# Mutating a minibinder against an SgcJ/EcaC family oxidoreductase

The target is an SgcJ/EcaC family oxidoreductase from Paracoccaceae, possibly a single domain of it: MRPMIAAAALLALSACASDMGMPGAMDGIADSSARFEAAFNAGDADALAALYTADAVALPPGAARVEGRDAIRDLWQGVFDSGVSDLNLTTESIRDNGANATELGRLTLTAPDGIGGRVTAYGKYIVLWERDGEGVWRLKWDIWNTQEGPG

The starting design is a 71-residue minibinder: SDEEIREVLQLKAAFFAEIARTGDPNTPRARRLYRELKEQLKRLQRANPDRPALSFQINILLQVIDRIISQ

The site combines a hydrophobic patch on the target, including Trp76, Val79, Leu109 and Trp144, with the Pro60–Val66 loop and the stretch from Asp113 to Tyr122. The binder meets it mainly through helix 3. All structures and binding effects here come from computation, not measurement.

Each step mutates the best design so far and is compared with it.

## Step 1

Q: Ala20 in binder helix 1 has no steady contact, while Asn59 in helix 3 hydrogen-bonds to the backbone of target Pro61 and touches Thr146. What do p.Ala20Lys and p.Asn59Glu do together?

A: The pair is predicted to boost binding and is carried forward. Lys20 reaches target Ile115, and Glu59 rests against Pro61 while hydrogen-bonding to Thr146. Lysine's long hydrocarbon stem may suit isoleucine, but neither mutation can be credited alone.

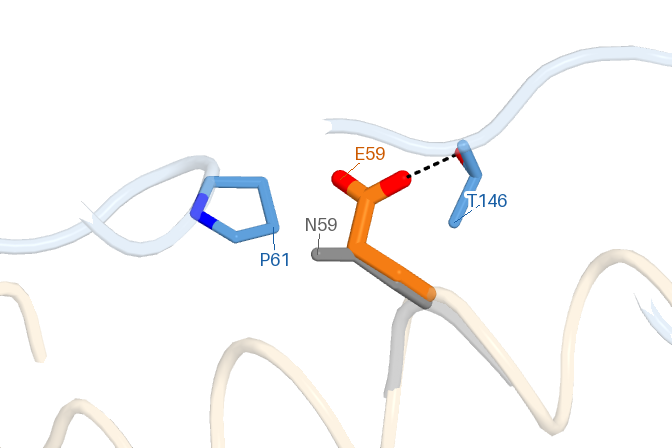
Binder p.Asn59Glu beside target Pro61 and Thr146, with the old side chain gray, the new one orange and target residues blue. Throughout, dashed lines are the polar contacts of just the one model drawn; the text goes by what most predictions agree on, which may be fewer bonds.

## Step 2

Q: In binder helix 3, Pro52 sits against target Pro60, Val66 and Leu75, and Ala53 against Leu75 and Gly78. How do p.Pro52Leu and p.Ala53Val fare?

A: They are strongly disfavored by the calculation and dropped. The variant cannot be placed reliably on the target. Enlarging both neighbors may crowd a close fit, though their separate effects are unknown.

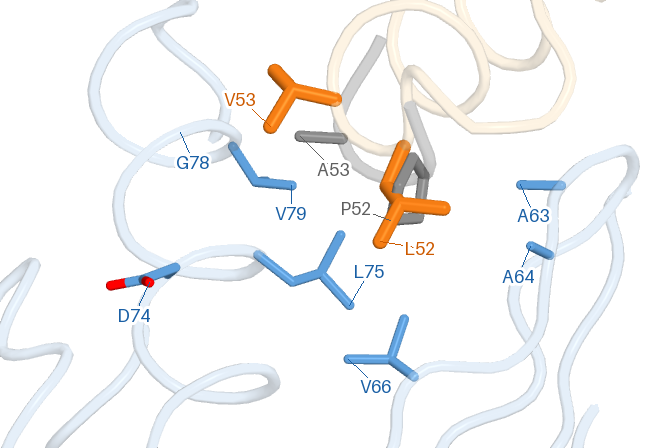
Binder p.Pro52Leu and p.Ala53Val with target residues including Val66, Leu75 and Gly78.

## Step 3

Q: Binder Lys20 touches target Ile115, and Arg67 in helix 3 touches Val119 and hydrogen-bonds to the Thr120 backbone. What follows from p.Lys20Arg with p.Arg67Gln?

A: The modelled interaction is about the same, so neither is kept. Arg20 retains Ile115 and adds a hydrogen bond to the Gly114 backbone. Gln67 keeps the Thr120 bond but loses Val119. The changes may offset each other, or both may matter little.

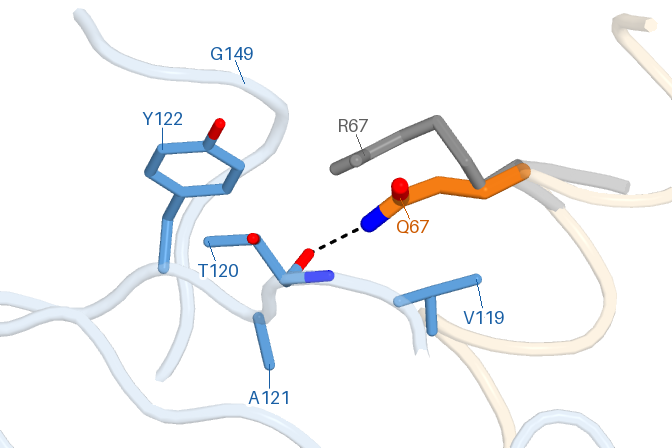
Binder p.Arg67Gln near target Val119, Thr120 and Tyr122.

## Step 4

Q: What happens when p.Pro52Tyr alone replaces the binder proline nestled against target Pro60, Val66 and Leu75?

A: The modelled interaction gets much weaker, and Pro52 stays. Tyrosine lies along target Ala64, Arg65 and Val66, hydrogen-bonding to the Arg65 backbone, but leaves Pro60 and Leu75. Its large, rigid ring probably fits this spot poorly, and the new bond does not compensate.

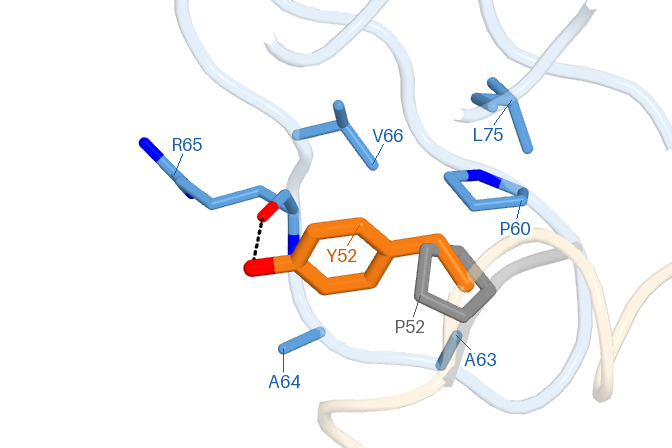
Binder p.Pro52Tyr among target Pro60, Ala64, Arg65, Val66 and Leu75.

## Step 5

Q: In binder helix 3, Ser55 hydrogen-bonds to the backbone of target Pro61 and Gly62, while Phe56 contacts Pro61, Trp76, Val79 and Trp144. What is the effect of p.Ser55Met plus p.Phe56Arg?

A: The predicted effect is strongly negative, and both are discarded. No dependable binding arrangement emerges. Methionine lacks serine's hydroxyl, and arginine brings a charge to a hydrophobic patch, so either could be responsible.

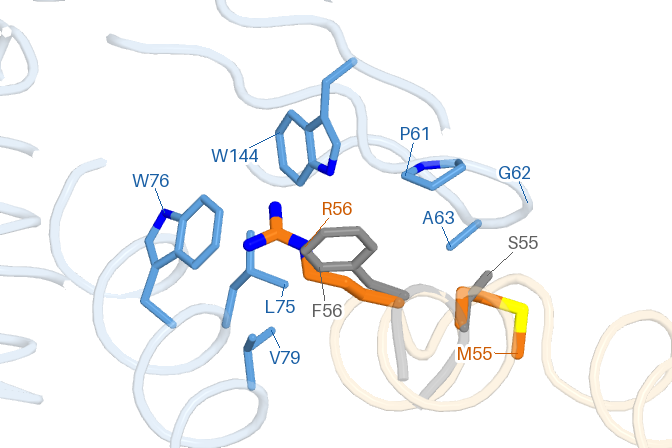
Binder p.Ser55Met and p.Phe56Arg, overlaid on the earlier design's pose, near target Pro61, Gly62, Trp76 and Trp144.

## Step 6

Q: Binder Ser55 bonds to the target backbone at Pro61 and Gly62, and Val64, further along helix 3, touches Asp113 and Val119. How does the design respond to p.Ser55Tyr and p.Val64His?

A: This combination is predicted to diminish binding sharply and is set aside. Tyr55 lies against target Pro61, Gly62 and Ala63 without serine's hydrogen bonds, and binder Phe56 loses Trp76. His64 keeps valine's partners and adds a bond to the Asp113 backbone. A small hydrogen-bonding residue may suit position 55 best, but histidine could share the blame.

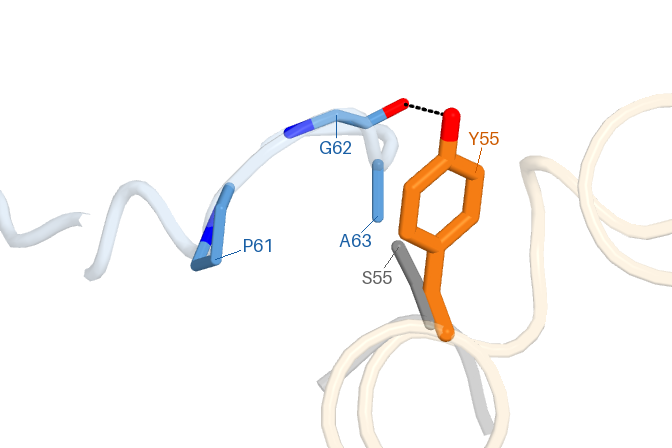
Binder p.Ser55Tyr beside target Pro61, Gly62 and Ala63.

## Step 7

Q: Gln57 in binder helix 3 hydrogen-bonds to the backbone of target Gly78 and touches Ser82. What does p.Gln57Val do?

A: It is favored by the calculation and joins the best design so far. Valine keeps Ser82 and gives up the Gly78 bond. Elsewhere, binder Lys12 engages target Pro112 and Asp113 and binder Phe16 reaches Val119, while Glu59 loses its bond to target Thr146. A compact hydrophobic side chain may let the binder settle more closely, outweighing the lost hydrogen bonds.

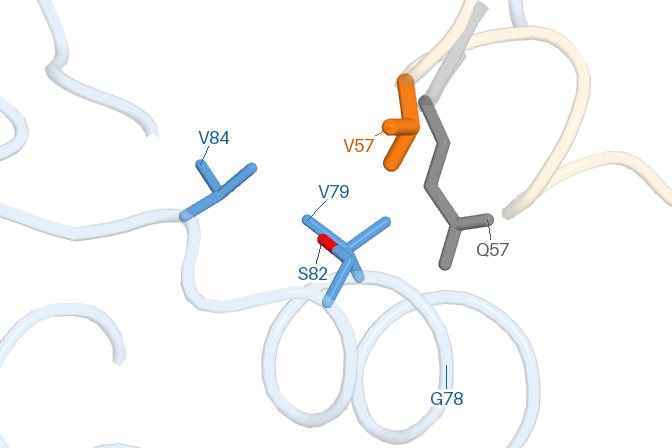
Binder p.Gln57Val near target Gly78, Val79, Ser82 and Val84.

## Step 8

Q: Lys42 in binder helix 2 makes no steady contact with the target. What comes of reversing its charge with p.Lys42Glu?

A: Predicted binding is essentially unchanged, and Lys42 remains. Glutamate finds no lasting partner either, so the position is probably too remote for its charge to matter.

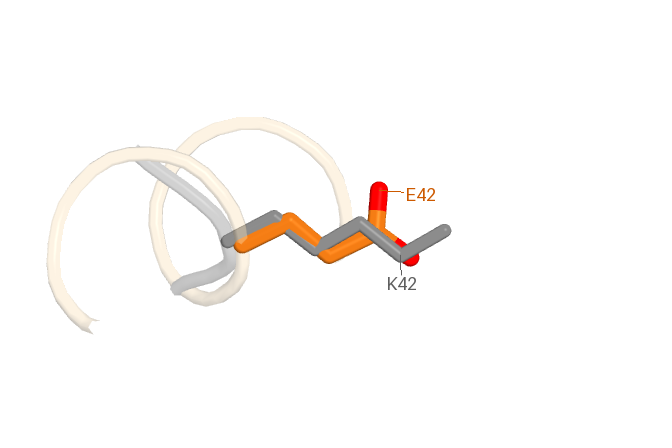
Binder p.Lys42Glu, with no target residue close enough to be drawn.

## Step 9

Q: Binder Val64 now touches target Val119 and Ala121, while Arg67 bonds to the Thr120 backbone and leans on Tyr122. What about p.Val64Leu with p.Arg67Gln?

A: The modelled interaction gets weaker, so the pair is not adopted. Leu64 keeps valine's partners, but Gln67 only grazes the target, and binder Phe16 loses Val119. Since Gln67 was tolerated in the step 3 pair, leucine is a plausible cause, although this step cannot separate them.

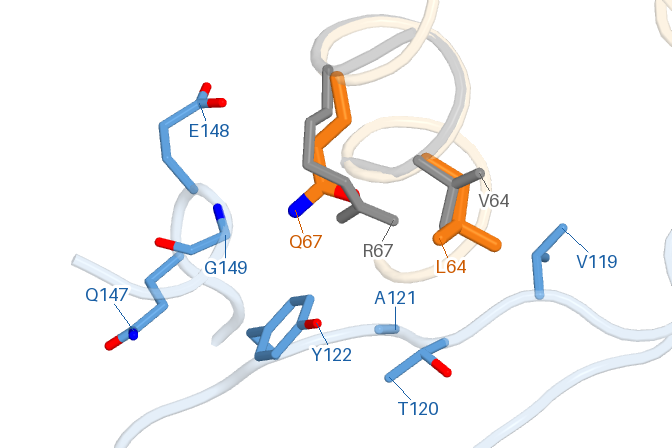
Binder p.Val64Leu and p.Arg67Gln along target Val119, Thr120, Ala121 and Tyr122.

## Step 10

Q: Ile5 in binder helix 1 has no steady target partner. How does p.Ile5Phe fare?

A: The predicted effect is neutral, and the mutation is left out. Phenylalanine also stays clear of the target, so its extra hydrophobic surface presumably has nothing there to cover.

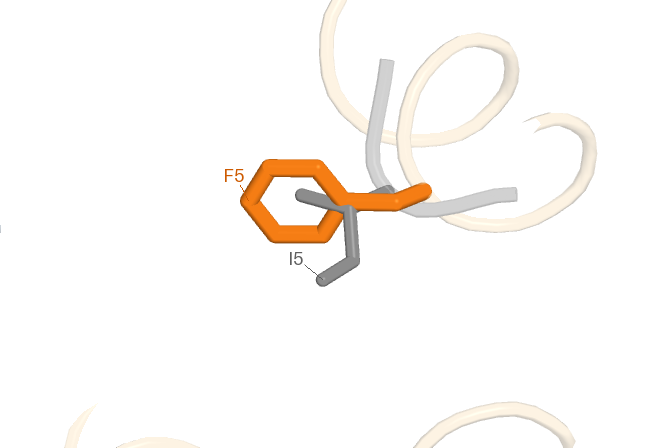
Binder p.Ile5Phe, with no target residue near enough to show.

## Step 11

Q: Phe16 in binder helix 1 touches target Asp113, Ile115 and Val119, and Phe56 contacts Pro61, Trp76, Val79, Leu109 and Trp144. What results from p.Phe16Ala and p.Phe56Leu?

A: The calculation disfavors them, and both phenylalanines stay. Ala16 merely brushes target Gly114 and Ile115. Leu56 loses Leu109 but keeps the other partners, and binder Lys12 disengages. Smaller side chains probably cover less hydrophobic surface, though the cost cannot be divided between them.

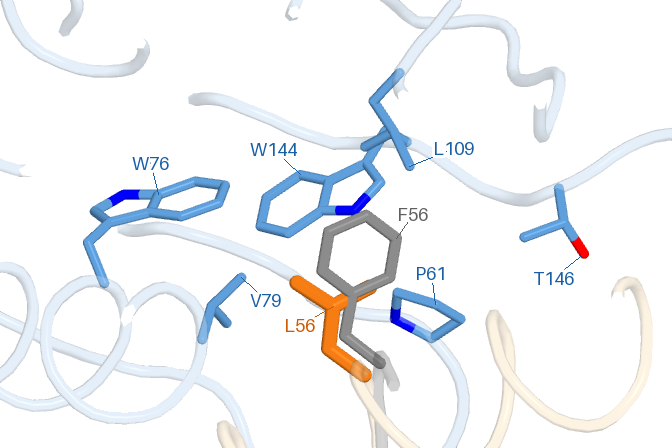
Binder p.Phe56Leu facing target Pro61, Trp76, Val79, Leu109 and Trp144.

## Step 12

Q: Lys12 in binder helix 1 bonds to the backbone of target Pro112 and touches Asp113, while Pro52 meets Pro60, Val66 and Leu75. What do p.Lys12Arg and p.Pro52Lys bring?

A: Modelled binding holds about level, and neither is carried forward. Arg12 reproduces lysine's contacts. Lys52 keeps target Pro60 and Val66 and trades Leu75 for Ala63 and Ala64, while binder Pro49 loses its backbone bond to Ala64. A slender, flexible chain may fit where tyrosine's ring did not, unless Arg12 masks a cost.

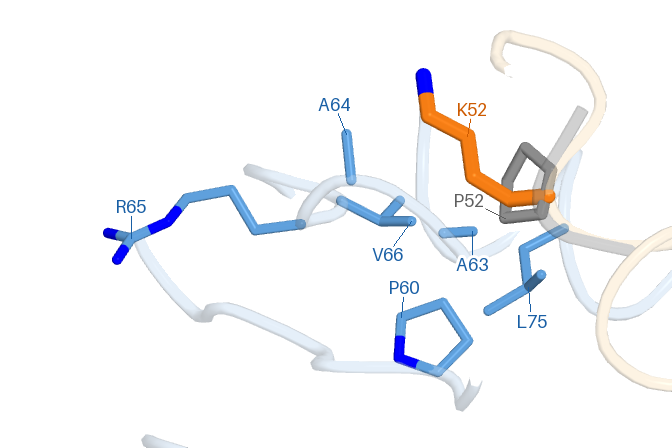
Binder p.Pro52Lys with target Pro60, Ala63, Ala64, Val66 and Leu75.

## Step 13

Q: Again binder Lys12 engages target Pro112 and Asp113, and Pro52 touches Pro60, Val66 and Leu75. What if the mutations are p.Lys12Asn and p.Pro52Leu?

A: Binding is predicted to diminish, and the pair is dropped. Asn12 bonds to the Asp113 backbone instead of Pro112. Leu52 touches target Ala63, Ala64 and Val66 but leaves Pro60 and Leu75, and binder Pro49 loses its backbone bond. Losing Pro60, as with tyrosine, may matter, as may removing a positive charge near Asp113.

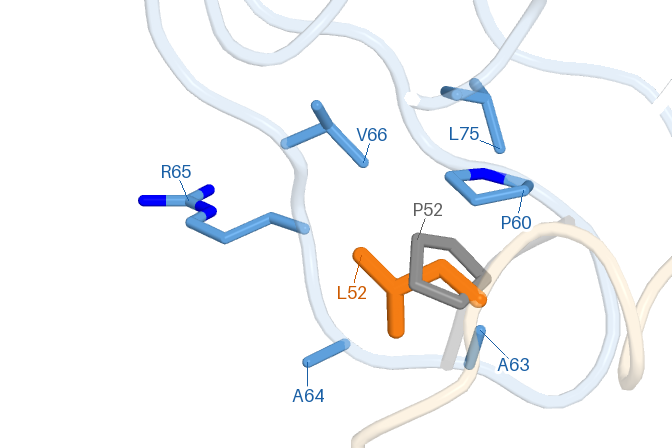
Binder p.Pro52Leu near target Pro60, Ala63, Ala64, Val66 and Leu75.

## Step 14

Q: What is the effect of p.Pro52Gly, which removes the binder ring that touches target Pro60, Val66 and Leu75?

A: The predicted effect is negative, so proline is retained. Glycine only skims the target, and binder Lys12 loses Pro112 and Asp113. Position 52 seems to need a side chain against this surface, and glycine may also loosen the start of helix 3.

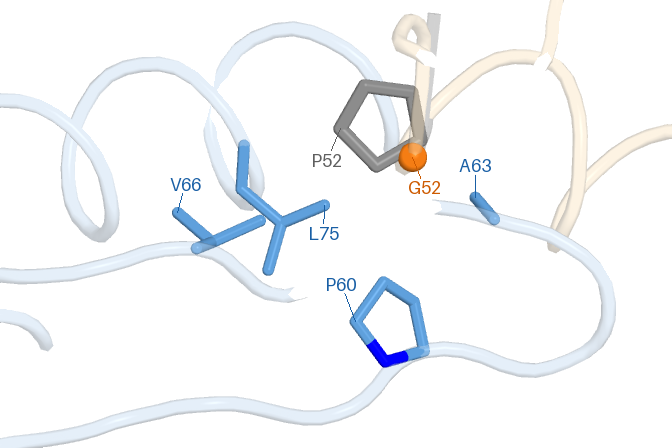
Binder p.Pro52Gly with target Pro60, Ala63, Val66 and Leu75.

## Step 15

Q: Binder Val64 rests on target Val119 and Ala121. What does p.Val64Leu do by itself?

A: The modelled interaction weakens, and valine stays. Leucine keeps Val119 but loses Ala121. As in step 9, binder Phe16 loses Val119, suggesting that the longer side chain disturbs packing shared by helices 1 and 3. Leucine alone is thus enough to lower predicted binding.

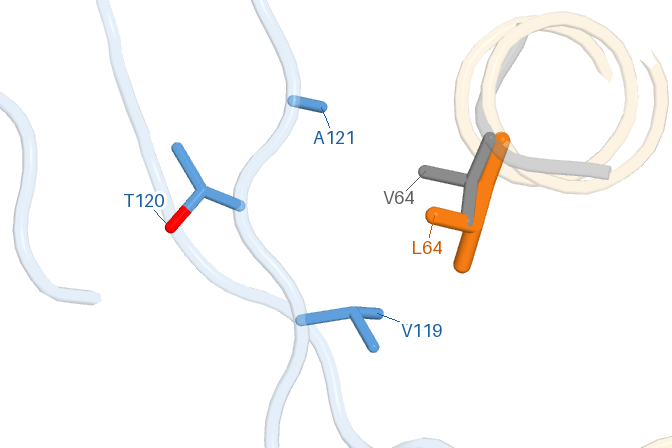
Binder p.Val64Leu beside target Val119, Thr120 and Ala121.

## Step 16

Q: Binder Phe56 contacts target Pro61, Trp76, Val79, Leu109 and Trp144. How does p.Phe56Met compare?

A: It is heavily disfavored by the calculation and is not kept. Methionine retains Trp76, Val79 and Trp144 but loses Pro61 and Leu109, and binder Lys12 disengages. A broad aromatic ring probably fills this patch better than a flexible chain, although the contacts do not fully explain the size of the drop.

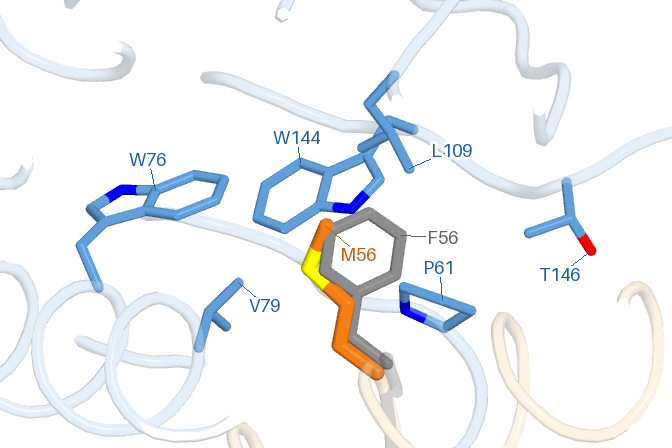
Binder p.Phe56Met facing target Pro61, Trp76, Val79, Leu109 and Trp144.

## What the target wants from a binder

The best design overall comes from step 7 and carries p.Ala20Lys, p.Gln57Val and p.Asn59Glu. It has a confidently modelled interface and is predicted to bind far better than the starting design.

Its sequence is: SDEEIREVLQLKAAFFAEIKRTGDPNTPRARRLYRELKEQLKRLQRANPDRPALSFVIEILLQVIDRIISQ

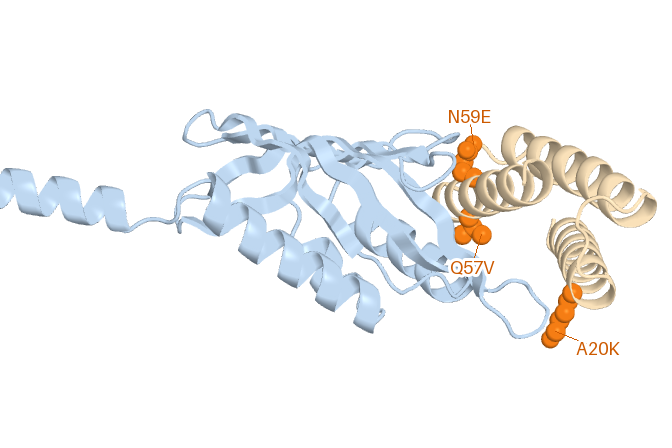
The final complex, with the target pale blue, the binder pale orange and side chains that differ from the start as orange spheres.

The predictions favor a closely fitting helix 3, with aromatic Phe56 on the target's patch around Trp76 and Trp144, compact Val57 against Ser82, and Val64 on Val119 and Ala121. Binder Pro52 suits the surface around target Pro60, though lysine was tolerated alongside Arg12.

With less certainty, because they were changed only in pairs, the predictions favor small Ala53, Ser55 bonding to the target's loop backbone, and Glu59 beside target Pro61. The same caution applies to helix 1, where Phe16 and long, positive side chains at 12 and 20 meet the target's Pro112–Ile115 loop.

The calculations argue against tyrosine or glycine at binder position 52, methionine at 56 and leucine at 64, and, from paired mutations, against bulk at 55 or charge at 56. Mutations at 5 and 42, away from the interface, bring no predicted gain, and an added hydrogen bond is not expected to make up for a poorer fit.